The surface that this binder covers on phosphopantetheine adenylyltransferase, from the Nitrospinae/Tectomicrobia group, combines a helical face rich in methionine and tyrosine with strands and loops bearing aromatic and basic side chains. The binder, a 78-residue miniprotein, meets it with two helices and the loop between them.

Target sequence: MKEVGMTTAIFPGTFDPATNGHLDLIQRSARIFDKVVVAIFDNPSKQQMFSLEERRGLLQQITEELGNTEIVSFQRQLLVTLAKTHQAAVIVRGVRSVADFEYEAQMTSMNRYMDDAIETVYLTPRVEYSFVASSLVKEVASLGADVSALVPPVVFEALHKKLQSSNG

Starting binder: NPDDLSEEERERYRNLLRRALRLRRFFRRAKRNGYTFWDADLIEGEIEVVIEEVAELLTPEEVEEAFREDEAEDEAEQ

The two are predicted to dock like this:
């Protein structure tokens, strides 16, 4: 069996902030694909804890040792257009449950109709991160709980600095 | 190119719009019921972009009909 060419995958997310679940999927993608484009969704109409530049900087730090990642950002754009712009043949999605997959299957069907050359791949995170979402991390940390097991260390420090400065 | 659509392609885009609107109802109901998506902001953006892009390929009458059908289905599910 011959392997042909290089394959680039794109992994979109808000990453506000990035979690160990995100890092796990980025690491898994980096082992499978020749290049992984981590694409930050920038939605200026939503209130986010971290600025785009803060999220980019944190992602760069937690992914730099992988060697085959690139951090980009995007606004309102079809995922297949985003993938094409970055020469990615594959969109990576995280799936934790049947309910996640119901949404993802419908979106994949629509994306394939719009651009048949772009494939969607689903990856599951490690079981200990199956409940981790950025919104939950922010909520629990704001109540004083220790989230150090749920986020990379540099994100943990950044999150606590944000929570302290929010009283200013 | 919107002006180049065959009638078969146009029908397929009408169906795609209906599917995107149904998916938006699913997303909104799941959120109301307490489901925590991995990335609700991204998902919302993805759905809205599909609706916008597909609606630009259809006539105002086709778009309005799809939205009326969606509203009726939403009310029936309440």
């Amino acid at each position: 069996m011959k392997e042909v060419g290089m394959t680039t995958a794109i992994f979109p997310g808000t990453f506000d902030p990035a979690t160990n679940g995100h890092l796990d999927l980025i690491q898994r993608s980096a082992r499978i694909f020749d290049k992984v484009v981590v694409a930050i969704f920038d939605n200026p109409s939503k209130q986010q804890m971290f600025s785009l530049e803060e999220r980019r900087g944190l992602l760069q730090q937690i992914t730099e040792e992988l060697g085959n990642t690139e951090i980009v950002s995007f606004q309102r754009q079809l995922l297949v257009t985003l993938a094409k712009t970055h020469q990615a043949a594959v969109i990576v999605r995280g799936v934790r449950s049947v309910a996640d997959f119901e949404y993802e299957a419908q979106m994949t069907s629509m994306n394939r109709y719009m651009d048949d050359a772009i494939e969607t791949v689903y990856l599951t995170p490690r079981v200990e991160y199956s409940f981790v979402a950025s919104s939950l991390v922010k909520e629990v940390a704001s109540l004083g709980a220790d989230v150090s097991a749920l986020v990379p260390p540099v994100v943990f420090e950044a999150l606590h600095k944000k929570l302290q400065s929010s009283n200013g | 190119n919107p002006d180049d659509l065959s009638e078969e392609e146009r029908e397929r885009y009408r169906n795609l719009l209906r599917r995107a609107l149904r998916l938006r109802r699913f997303f909104r109901r799941a959120k109301r019921n307490g489901y925590t998506f991995w990335d609700a902001d991204l998902i919302e953006g993805e759905i809205e972009v599909v609706i916008e892009e597909v609606a630009e390929l259809l006539t105002p009458e086709e778009v309005e009909e799809a939205f009326r059908e969606d509203e009726a289905e939403d009310e029936a599910e309440q």

All structures and binding effects described here are computed, not measured. Each step mutates the baseline, the best binder so far, and is judged against it.

The first step is R19V+W38D. Binder Arg19 hydrogen-bonds to target Ser109, while Trp38, in the loop, lies against target Gly21, His22, Leu25, Arg96 and Pro125. Following these mutations, the complex shows severely impaired predicted binding. Val19 has no lasting partner, Asp38 meets target Ala133 and Ser134 instead, and binder Glu46 loses its salt bridge to target Arg93. Removing the large indole is probably costly, although neither mutation is tested alone.

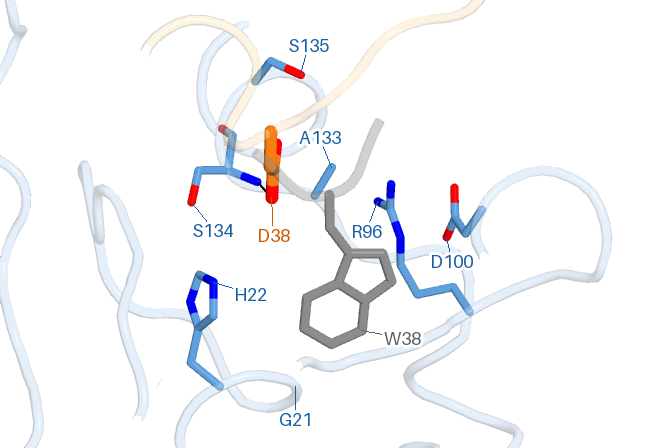
W38D, old side chain gray and new orange, with target residues including Gly21, His22, Arg96 and Ala133 in blue. In every panel, a dashed line is a polar contact in that particular model; the description keeps to bonds found in a majority of the models.

P2A changes a loop proline with no persistent target contact. In a word, the prediction is neutral. Alanine finds no partner either, which likely explains the indifference.

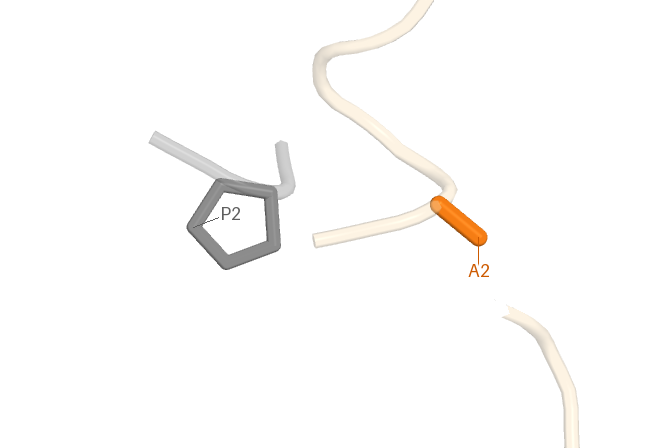
P2A, with the old binder superimposed on the new pose and no target residue near enough to draw.

R12G+F26H alters the first helix, where Arg12 rests on target Tyr113 and Phe26 on target Tyr103. Where these mutations are made, computed affinity climbs, and the pair enters the baseline. Gly12 only grazes Tyr113, and His26 forms a backbone hydrogen bond with Tyr103, while binder Ile43 and Ile47 lose their packing on that tyrosine. The new bond may help, but the credit cannot be assigned to either mutation.

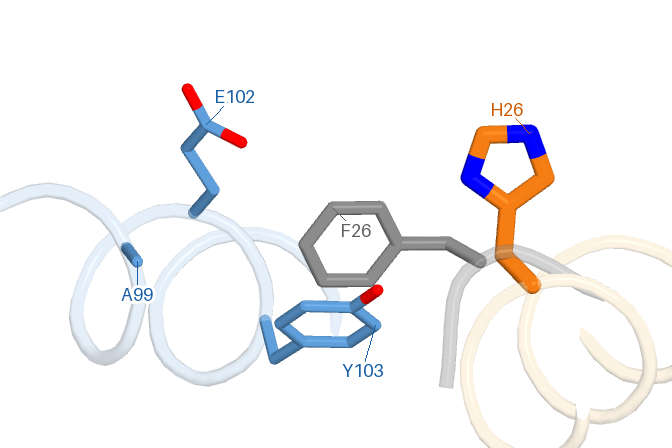
F26H beside target Ala99, Glu102 and Tyr103.

F37Y adds a hydroxyl to a loop ring that leans on target Tyr103. The variant is expected to equal the baseline. Tyr37 keeps that contact and reaches target Asp100, suggesting that the shared ring matters more than the hydroxyl. Phe37 stays.

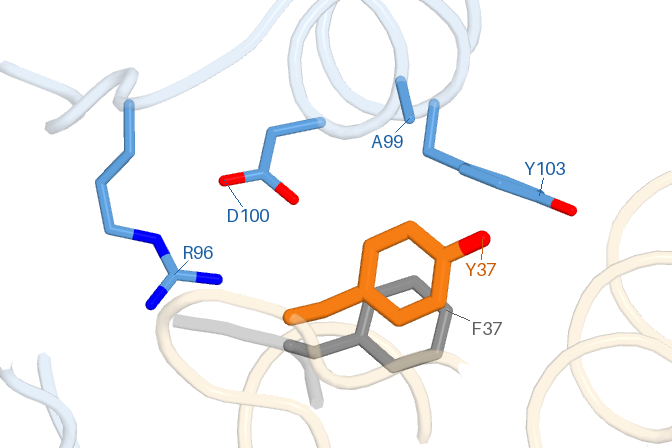
F37Y with target Arg96, Ala99, Asp100 and Tyr103.

I43M, in the second helix, replaces an isoleucine that only brushes target Arg93 and Glu104. The modelled effect is a tighter hold, and the mutation is carried forward. Met43 settles against target Tyr103 and Glu104, and binder Leu42 gains contact with target Phe74. A side chain without isoleucine's branch next to the backbone may fit this helical site more easily.

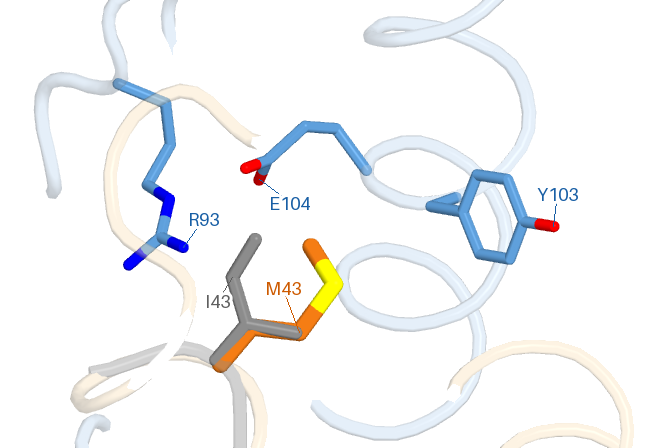
I43M with target Arg93, Tyr103 and Glu104.

M43L exchanges that methionine, lying on target Tyr103 and Glu104, for leucine. Taken on its own, it appears binding-neutral in the prediction. Leu43 touches target Met107 instead. Both residues are hydrophobic and unbranched at the beta carbon, which may count for more than their exact partners. Met43 remains.

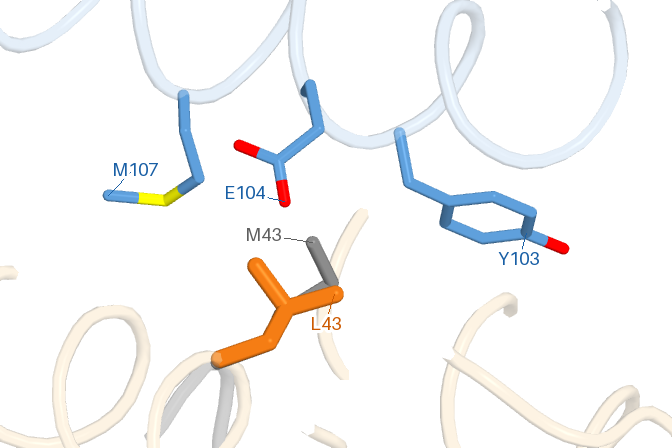
M43L with target Tyr103, Glu104 and Met107.

L23H+E53R involves both helices: Leu23 sits against target Tyr103, Gln106 and Met107, and Glu53 against target Leu78. Following the mutations, the complex shows unchanged predicted binding, and neither is kept. His23 retains leucine's partners and adds target Met110. Arg53 still lies on Leu78, so that contact probably depends on side-chain carbons more than on charge.

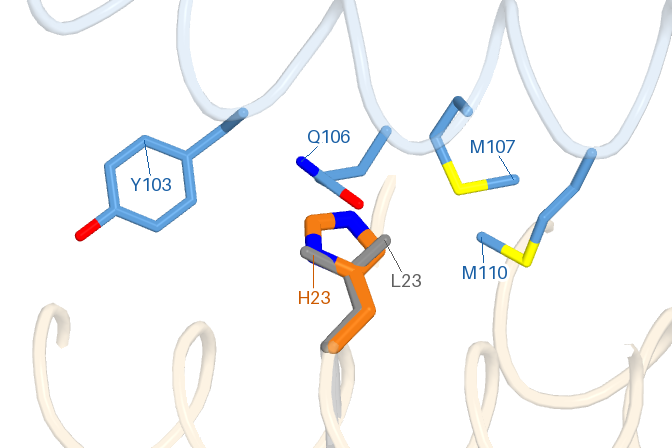
L23H among target Tyr103, Gln106, Met107 and Met110.

L23Y+E52Q replaces the same leucine together with Glu52, which forms a salt bridge with target Arg76. The computed verdict, in a word, is neutral, and the baseline stands. Tyr23 also extends to target Met110, while Gln52 scarcely reaches Arg76. A gain and a loss may cancel, or both may be small.

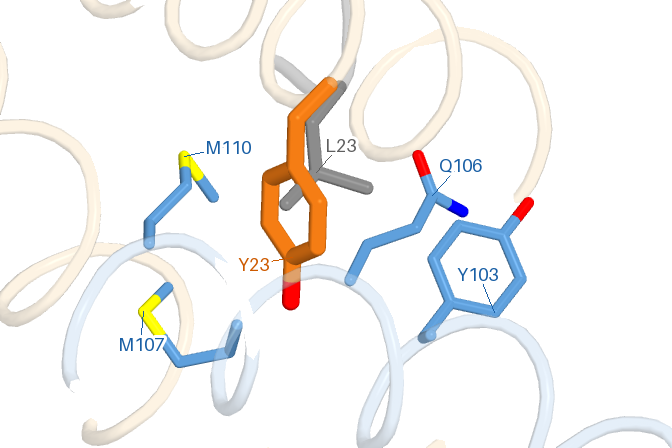
L23Y among target Tyr103, Gln106, Met107 and Met110.

V50L enlarges a second-helix valine in glancing contact with target Leu78, Met107, Met110 and Met114. Where it is made, predicted affinity is preserved. Leu50 fits more closely against Leu78, Met110 and Met114, and the contacts do not explain why this brings no benefit. Val50 is retained.

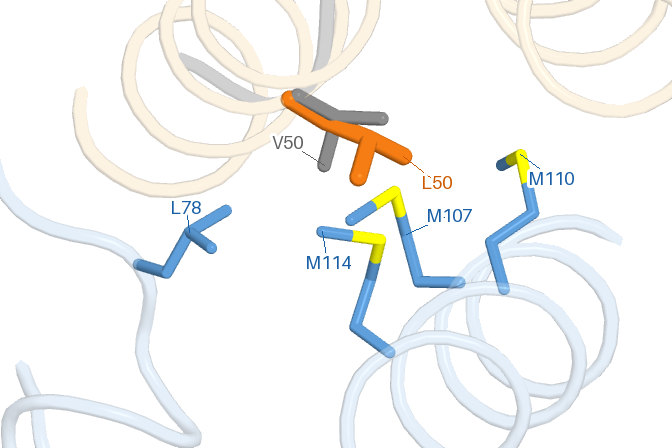
V50L facing target Leu78, Met107, Met110 and Met114.

E53V puts a small hydrophobe in place of the glutamate resting on target Leu78. Given this mutation, the variant is expected to match the baseline, which keeps Glu53. Valine also touches Leu78, supporting the idea that modest nonpolar contact suffices here.

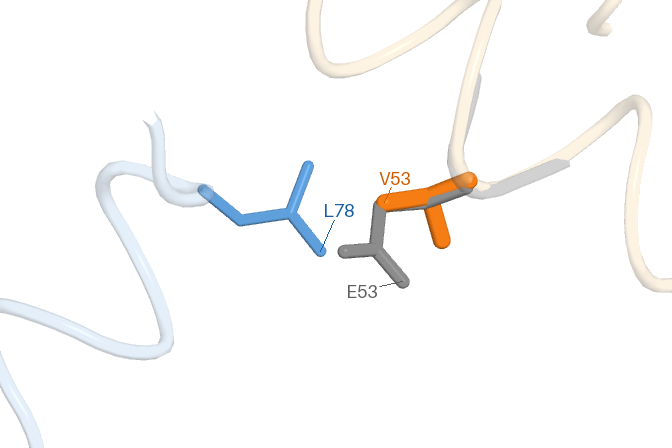
E53V next to target Leu78.

E52K reverses the charge of the binder's partner for target Arg76. The modelled hold is neither tighter nor looser, and Glu52 stays. Lys52 makes no stable target contact. The salt bridge seems to be worth little, perhaps because water competes for both charges.

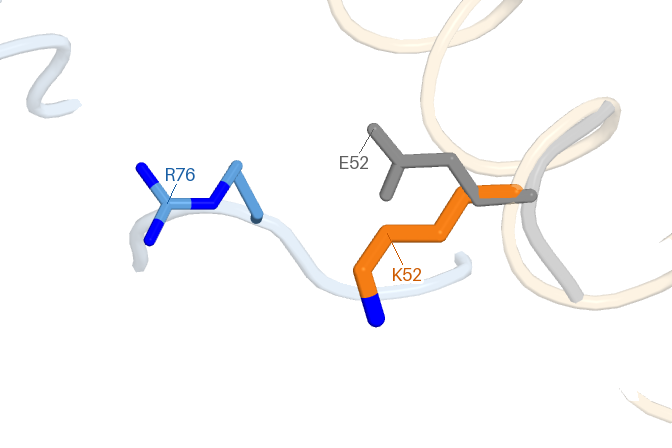
E52K near target Arg76.

T36Q changes a loop threonine that has a backbone hydrogen bond with target Arg96. By itself, the mutation is predicted to be neutral, and it is set aside. Gln36 keeps the bond, plausibly because a main-chain interaction can survive a change of side chain.

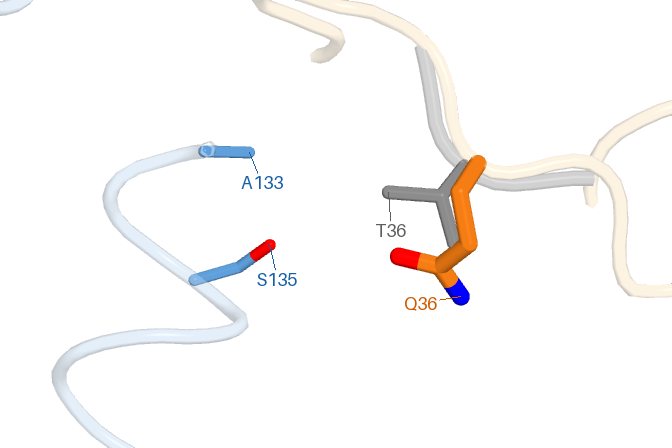
T36Q with target Ala133 and Ser135.

E48N removes a second-helix charge at the fringe of target Arg76. Following it, computed binding is unchanged, as is the baseline. Asn48 is just as loosely engaged, so there is probably little to lose here.

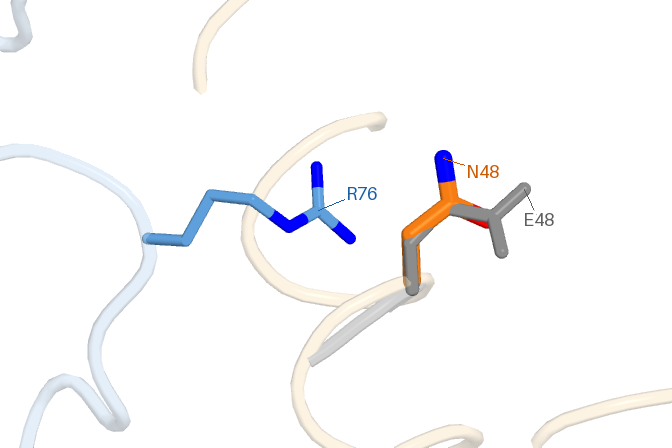
E48N near target Arg76.

D41E lengthens a second-helix aspartate that skims target Thr14, Phe41 and Lys46. One word sums up the prediction: neutral. Glu41 lies against Phe41 and Lys46 and hydrogen-bonds to target Gln48, but the cost of ordering a longer chain may offset these gains. Asp41 remains.

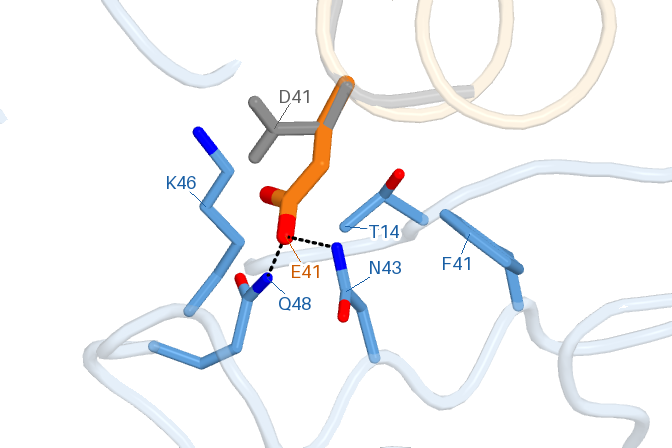
D41E with target Thr14, Phe41, Lys46 and Gln48.

V50W places an indole where valine lightly touches target Leu78, Met107, Met110 and Met114. With this mutation, predicted affinity slips, and the variant is dropped. Trp50 presses on Leu78 and Met110 and hydrogen-bonds to target Asn111. Since leucine is tolerated, the likely inference is that tryptophan is too bulky to sit comfortably, despite its added contacts.

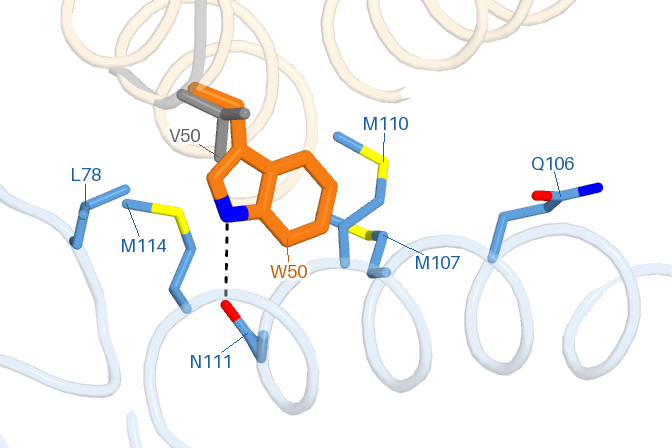
V50W among target Leu78, Met107, Met110, Asn111 and Met114.

The best design overall carries R12G+F26H+I43M. Its interface is modelled with confidence, and it is predicted to bind better than the starting binder.

Final binder: NPDDLSEEEREGYRNLLRRALRLRRHFRRAKRNGYTFWDADLMEGEIEVVIEEVAELLTPEEVEEAFREDEAEDEAEQ

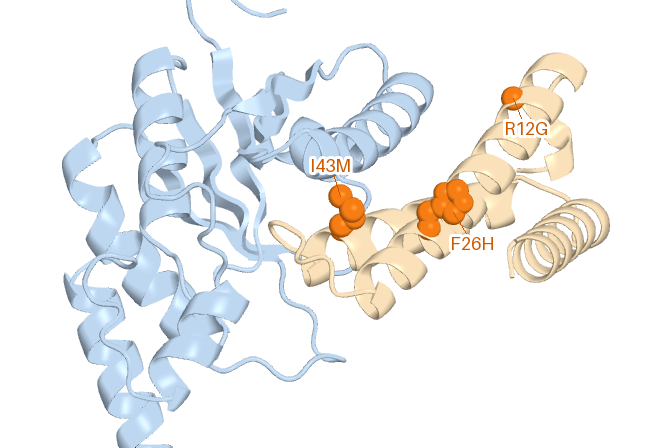
The final complex, with the target pale blue, the binder pale orange and the side chains that differ from the start as orange spheres.

The predictions favor a binder whose loop sets a large aromatic, Trp38, against target Gly21, His22, Leu25, Arg96 and Pro125. Around it, binder Tyr35, Thr36 and Asp39 hydrogen-bond to target Asp100, Arg96 and Thr14, respectively. Along the first helix, Leu16 and Leu23 cover the target's methionine and tyrosine face, Arg19 bonds to target Ser109, and Gly12 with His26 is favored as a pair. On the second helix, Leu42 meets target Phe41 and Phe74 and Glu46 pairs with target Arg93, though neither position is varied.

At binder position 43 the predictions prefer methionine or leucine to isoleucine, and at position 50 an aliphatic side chain of modest size. Charge at binder positions 48, 52 and 53 seems to matter little. The changes to avoid are tryptophan at position 50 and the joint loss of Arg19 and Trp38, and added contacts alone are no assurance of tighter predicted binding.